The target is a GntR family transcriptional regulator from Peptoniphilaceae, or possibly one domain of it.

Target sequence: MEIFLNDTKDPLYLKIFFAIREKIMLGQLKNNEQLPSVRELSTQLNVSVLTVKKAYDELEKNGLAFTIAGKGSFVKNIGIDSIKENKLLDIQKILEKILEDAESFGITKDDIENIIKYL

Starting binder: SPQLEEYKKQARELAEEAFAEYGPEGLGGIDEVFFKWVEENMDATEETAEEIDQVYEAMYDYFKALARAAQ

Predicted structure:
Amino acid sequence: MEIFLNDTKDPLYLKIFFAIREKIMLGQLKNNEQLPSVRELSTQLNVSVLTVKKAYDELEKNGLAFTIAGKGSFVKNIGIDSIKENKLLDIQKILEKILEDAESFGITKDDIENIIKYL
Amino acid sequence: SPQLEEYKKQARELAEEAFAEYGPEGLGGIDEVFFKWVEENMDATEETAEEIDQVYEAMYDYFKALARAAQ
Repeated sequence: MEIFLNDTKDPLYLKIFFAIREKIMLGQLKNNEQLPSVRELSTQLNVSVLTVKKAYDELEKNGLAFTIAGKGSFVKNIGIDSIKENKLLDIQKILEKILEDAESFGITKDDIENIIKYL
Repeated sequence: SPQLEEYKKQARELAEEAFAEYGPEGLGGIDEVFFKWVEENMDATEETAEEIDQVYEAMYDYFKALARAAQ
């Protein structure tokens, strides 16, 4: 797998994450395609295995990869809309907790909507 | 360093653990065993990154030797 790291201020692990995400979104990495091993990519990019591990963890956190025990890491992309939908569900759960806590202080949903409106 | 040589000795044990669990075709699983060990035994920082790489390579090399011997 060939990836190019941008000359940006981002940490190396995020540069790797963004580069792989772009390949997934462009269809250059297919759903269930096996990613290079941590060792292979660390050697190819001349970065530490820890840096690659962090990038792969970030991909899994964002629903773009999964690990099969004993086999390695694989692309998980059932659609870009599905990634957004999963993130919105996570955000919804946080907001529900915020609204529940706010209710005990007499703070309404309308009050929270006004906070968001003026962010 | 004496600390690095001790970690390299542990790398052999980690390779044996991964081989016992996943077999000779289990090269893809050594990362899981290795990084669990790093989390439990090392501070994963920029200062330790070179040591972590060296221990990883020792584990990788030993795993490959075990797999080759099993043919």

Every structure and every change in binding described here comes from computation, not experiment.

## Mutant 1

D31T/E32I/F35W is expected to be a much weaker binder than the starting design, and has no reliable pose. In the starting binder's second helix, D31 rests on target V38, E32 on A69, and F35 against V38, V49, L50 and K53. Tryptophan may overfill that largely hydrophobic patch, though the three mutations cannot be separated.

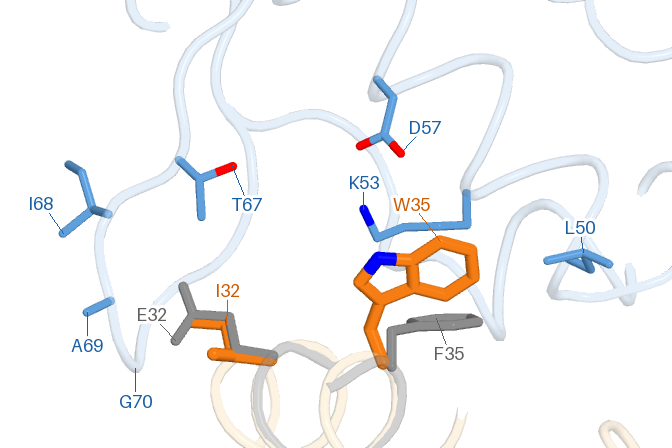
F35W and E32I overlaid on the earlier pose near target L50, K53 and A69, with old side chains gray, new ones orange and target residues blue. In every panel, a dashed line is a polar contact in that particular model; the text counts only contacts that most of the models share.

## Mutant 2

G28F/D31N is also predicted to bind far more weakly. Where G28 only brushes the target's G70–G72 turn, phenylalanine lies against S37, K71 and G72, but the neutral N31 nearly loses target V38. The added surface evidently does not compensate.

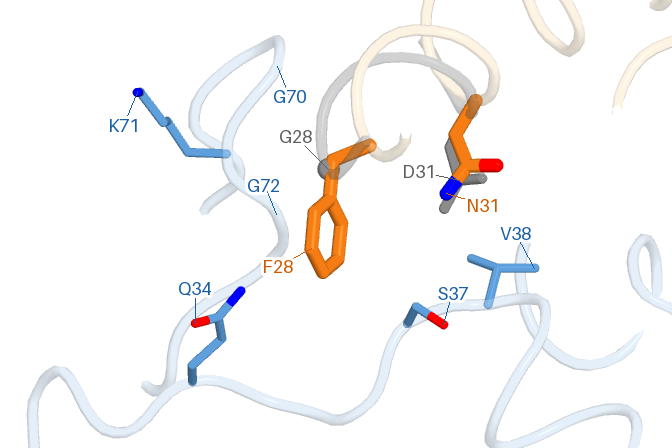
G28F and D31N beside target S37, V38 and G70–G72.

## Mutant 3

With Y22L/F35R, expected binding falls sharply and the pose becomes uncertain. Y22, in the first helix, had covered target A69 and G70. Leucine shortens that reach, while arginine brings a positive charge to a greasy patch bordered by target K53, a probable mismatch.

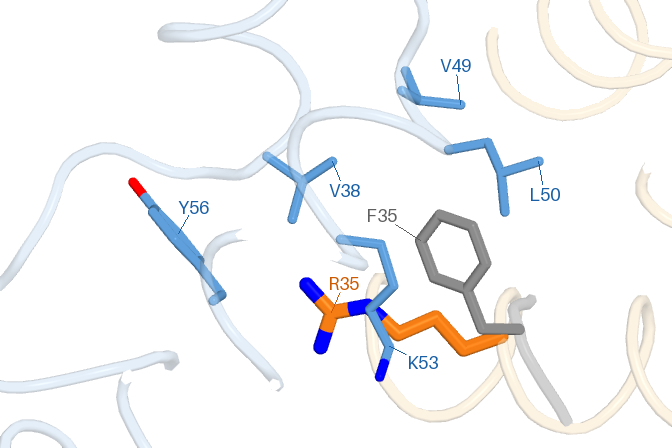
F35R overlaid on the earlier pose among target V38, V49, L50 and K53.

## Mutant 4

E17K/A18L/D43E is expected to be a stronger binder and becomes the running best. None of these positions, two in the first helix and one in a loop, touches the target steadily before or after. Binder D31, however, gains a hydrogen bond to the backbone of target V38, so the mutations may act indirectly, by settling the fold.

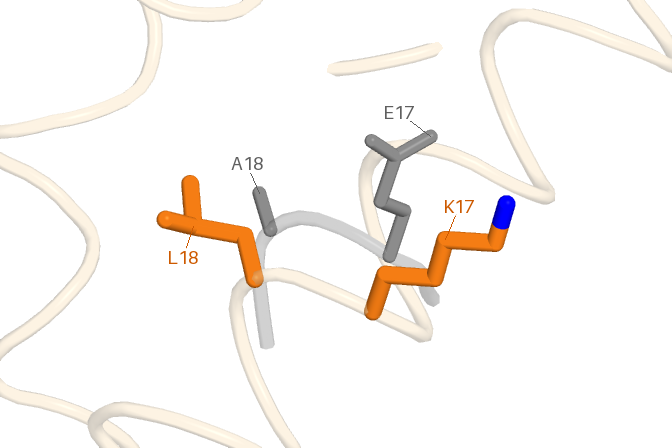
E17K and A18L, with no target residue near enough to draw.

## Mutant 5

A44M/I52T gives what should be a much weaker binder than the running best. Methionine in the loop still meets target L50, as alanine did. In the third helix, I52 grazed target V49 and L50, whereas threonine grazes only V49. These shifts explain little, although a polar residue could loosen the hydrophobic packing here.

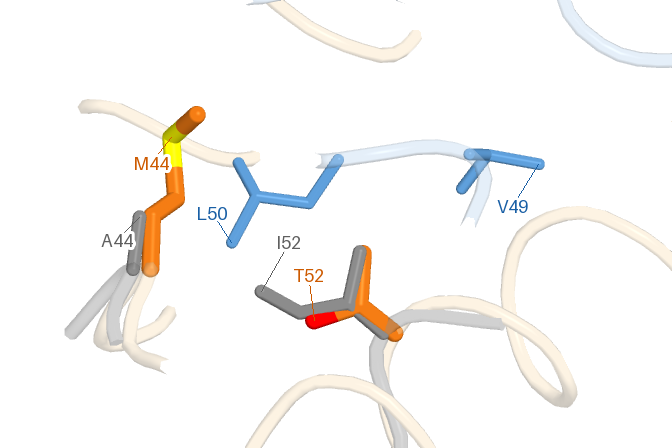
A44M and I52T next to target V49 and L50.

## Mutant 6

For D31E/E32K the prediction is far weaker binding, without a dependable pose. D31 held the backbone of target V38, and E32 lay on T67 and A69. An extra methylene may misplace the first carboxylate, and lysine reverses the charge next door, facing a site already rich in basic residues.

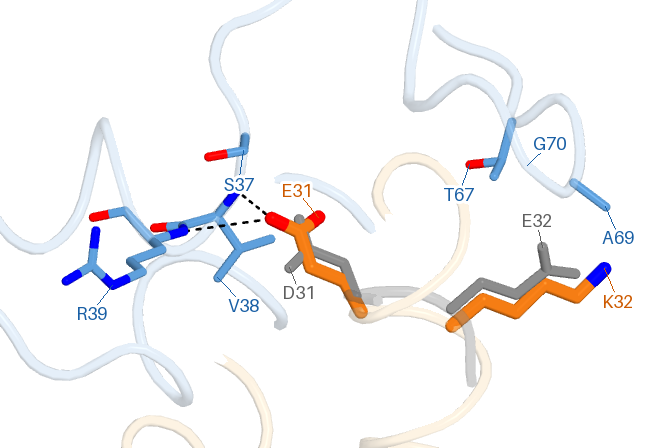
D31E and E32K near target S37–R39, T67 and A69.

## Mutant 7

G29V/A49V is expected to be a considerably weaker binder. G29 had made a backbone hydrogen bond with target G70, and valine instead leans on A69. Binder D31 loses its hold on target V38, and E32 leaves A69. Position 49 stays peripheral, adding only a glancing contact with target L50. The likeliest reading is that a branched side chain at 29 prevents the backbones from approaching.

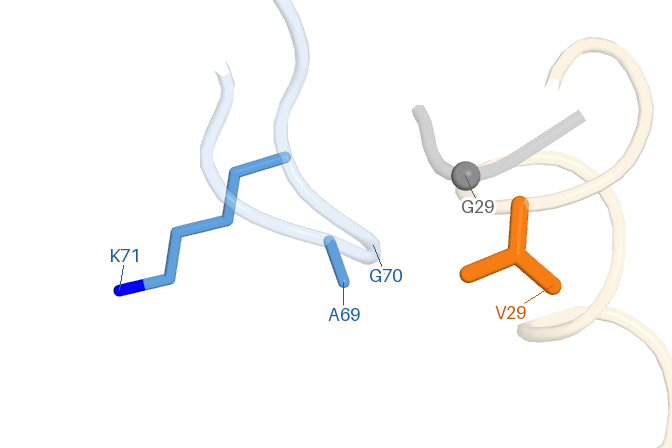
G29V against target A69, G70 and K71.

## Mutant 8

E32D/D53S should bind more strongly, and both mutations are carried forward. The shorter D32 keeps target T67 but gives up A69. D53 had packed against target S48 and hydrogen-bonded to the V49 backbone, while serine merely skims both. The contacts do not explain the gain, though burying less charge beside V49 might help.

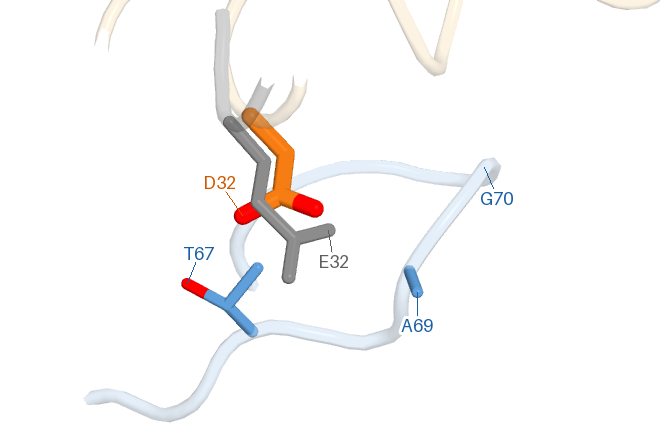
E32D beside target T67, A69 and G70.

## Mutant 9

G28E/Y56L comes out as a weaker predicted binder than the new running best. E28 hydrogen-bonds to target Q34 and the G72 backbone and lies along K71. Leucine, however, scarcely reaches target R39 and V49, which Y56 covered. Binder I52 gains target L50 as F35 loses it, and binder K64 comes close to the like-charged R39. Losing the ring plausibly outweighs the new bonds.

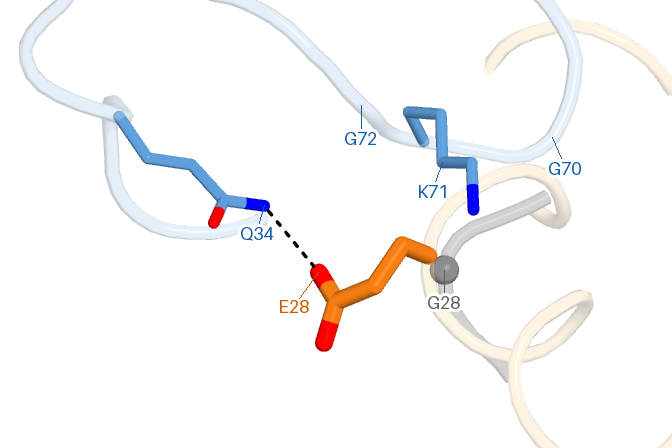
G28E with target Q34 and G70–G72.

## Mutant 10

D31E/F35Y/Y60A is expected to be a far weaker binder, with no trustworthy pose. It disturbs three contacts together: D31 with the target V38 backbone, F35 with the hydrophobic patch, and Y60 with target R39. Even one added hydroxyl could be costly if buried at 35, but it is not tested alone.

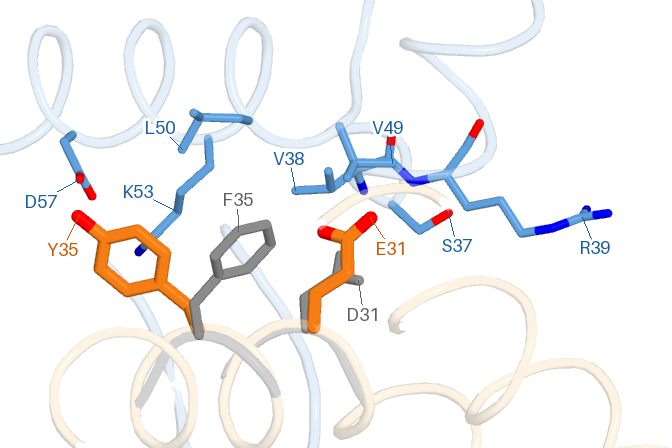
F35Y and D31E overlaid on the earlier pose near target V38, V49, L50 and K53.

## Mutant 11

E25Y/G28Y/E57Q brings a large drop in predicted binding. Y25 loses the faint contact that glutamate had with target G70, and Y28 engages the turn no better than glycine. The clearest loss is the salt bridge from E57 to target R39, which neutral glutamine cannot make.

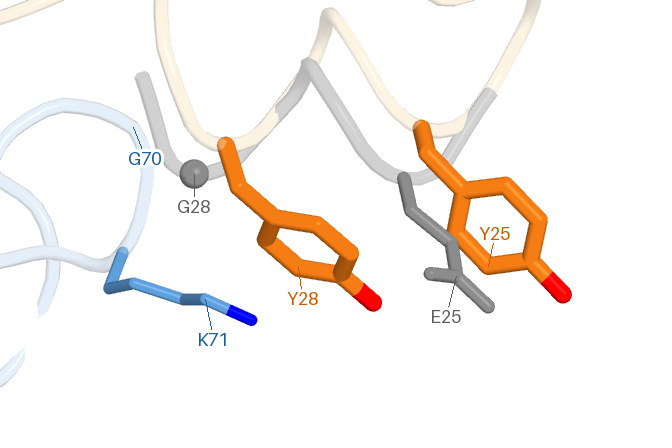
G28Y and E25Y near target G70 and K71.

## Mutant 12

A weaker binder is expected from S53F/E57D, even though D57 keeps the salt bridge to target R39. F53 presses on target V49, which serine only skimmed. Binder D31, I52 and Y56 gain contacts with target S37, L50 and V38 respectively, but F35 loses L50. Either the bulky ring or the shorter acid may shift how the helices sit.

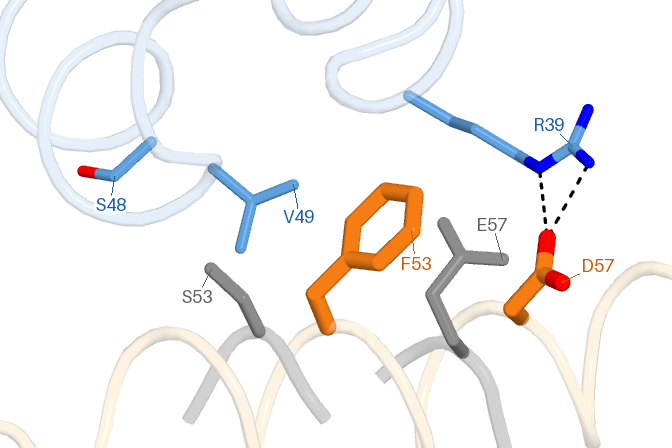
S53F and E57D facing target R39, S48 and V49.

## Mutant 13

D31Y/I52V/S53T is predicted to be a much weaker binder and cannot be placed with confidence. I52 and S53 touched the target only lightly, around V49. Suspicion therefore falls on Y31, which puts a large ring where a compact carboxylate met the target V38 backbone.

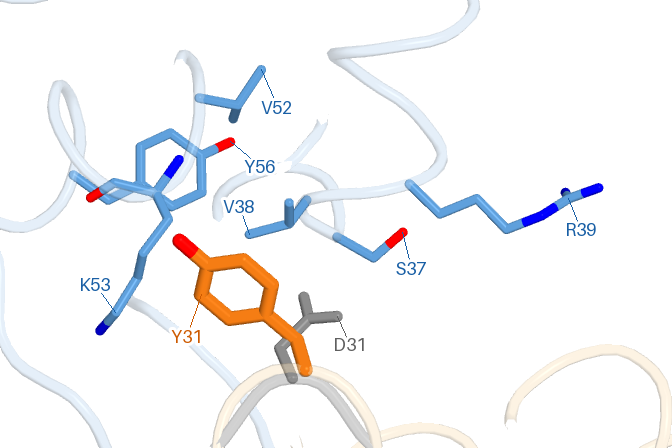
D31Y overlaid on the earlier pose near target S37, V38 and R39.

## Mutant 14

Y56H/E57A should likewise bind much more weakly. Histidine preserves the tyrosine's contacts with target R39 and V49, but alanine hardly reaches R39 and the salt bridge disappears. As in mutant 11, this suggests that the charge at 57 matters, although the smaller ring may contribute.

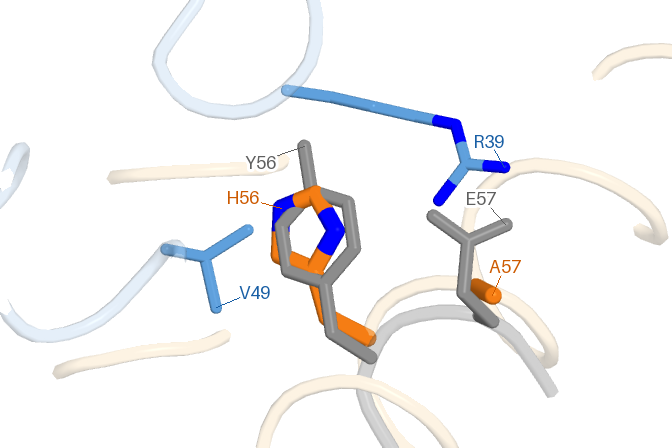
Y56H and E57A beside target R39 and V49.

## Mutant 15

F34V/E46D is expected to be a stronger binder and takes over as the running best. Neither position, in the second and third helices respectively, contacts the target consistently with either side chain. The contacts offer no explanation, and any benefit presumably comes through the binder's own structure.

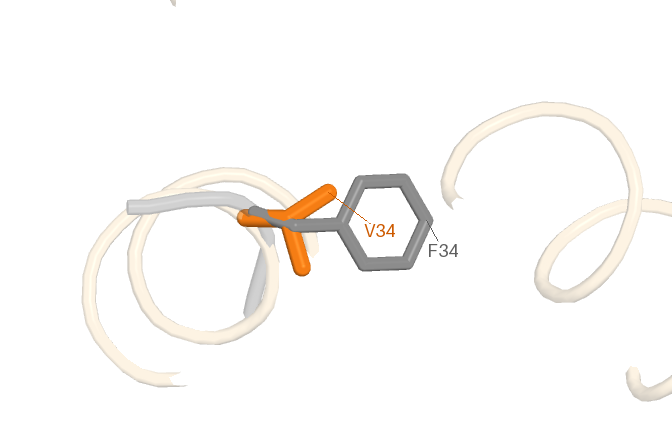
F34V, with no target residue close enough to show.

## Mutant 16

F35L/Y56P is expected to be a far weaker binder, and its pose is unresolved. It removes two rings that share target V38 and V49, with F35 also covering L50 and K53, and Y56 covering R39. Leucine offers less surface, and proline probably distorts the third helix.

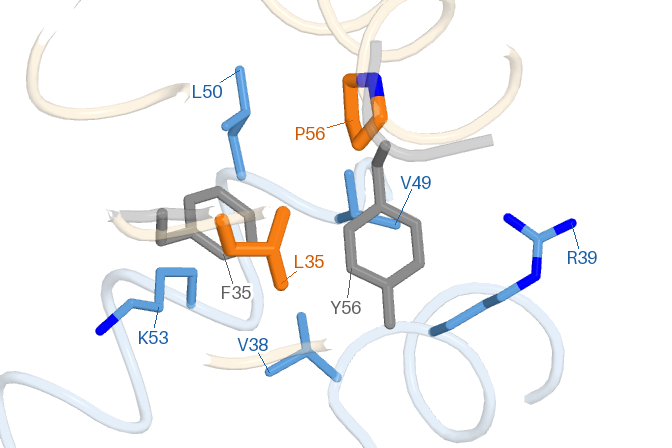
F35L and Y56P near target V38, R39, V49, L50 and K53.

## What the target wants

The best design overall is mutant 15, which carries E17K/A18L/E32D/F34V/D43E/E46D/D53S. It has a confidently modelled interface and is expected to be a much stronger binder than the starting design.

Final binder: SPQLEEYKKQARELAEKLFAEYGPEGLGGIDDVVFKWVEENMEATDETAEEISQVYEAMYDYFKALARAAQ

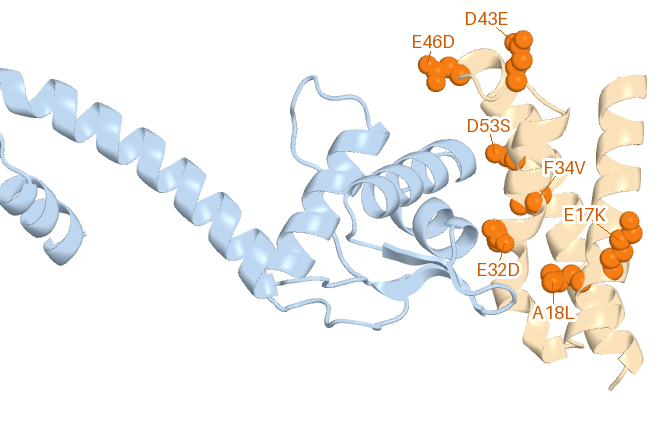
The final complex, target pale blue and binder pale orange, with side chains that differ from the start as orange spheres.

No mutation is tested alone, so preferences at individual positions are inferences. The predictions favor a hydrophobic center, with binder F35 on target V38, V49, L50 and K53, and A44, A49 and I52 gathered around L50. Target R39 is best served by an acid at binder position 57, preferably glutamate, and by tyrosines at 56 and 60. Y56 also covers target V38 and V49, while Y60 hydrogen-bonds to the arginine in the final model.

Along the second helix, they favor compact residues: D31 to bond to the target V38 backbone, D32 against T67, and glycines at 28 and 29, whose backbones pair with target G72 and G70. Binder Y22 also rests on G70, and a small serine suits position 53.

The changes to avoid, on these predictions, are replacing F35, D31 or Y56, neutralizing E57, and adding bulk at 28, 29 or 53. Extra contacts do not guarantee stronger predicted binding: the gains here come with shorter side chains at the interface or mutations away from it.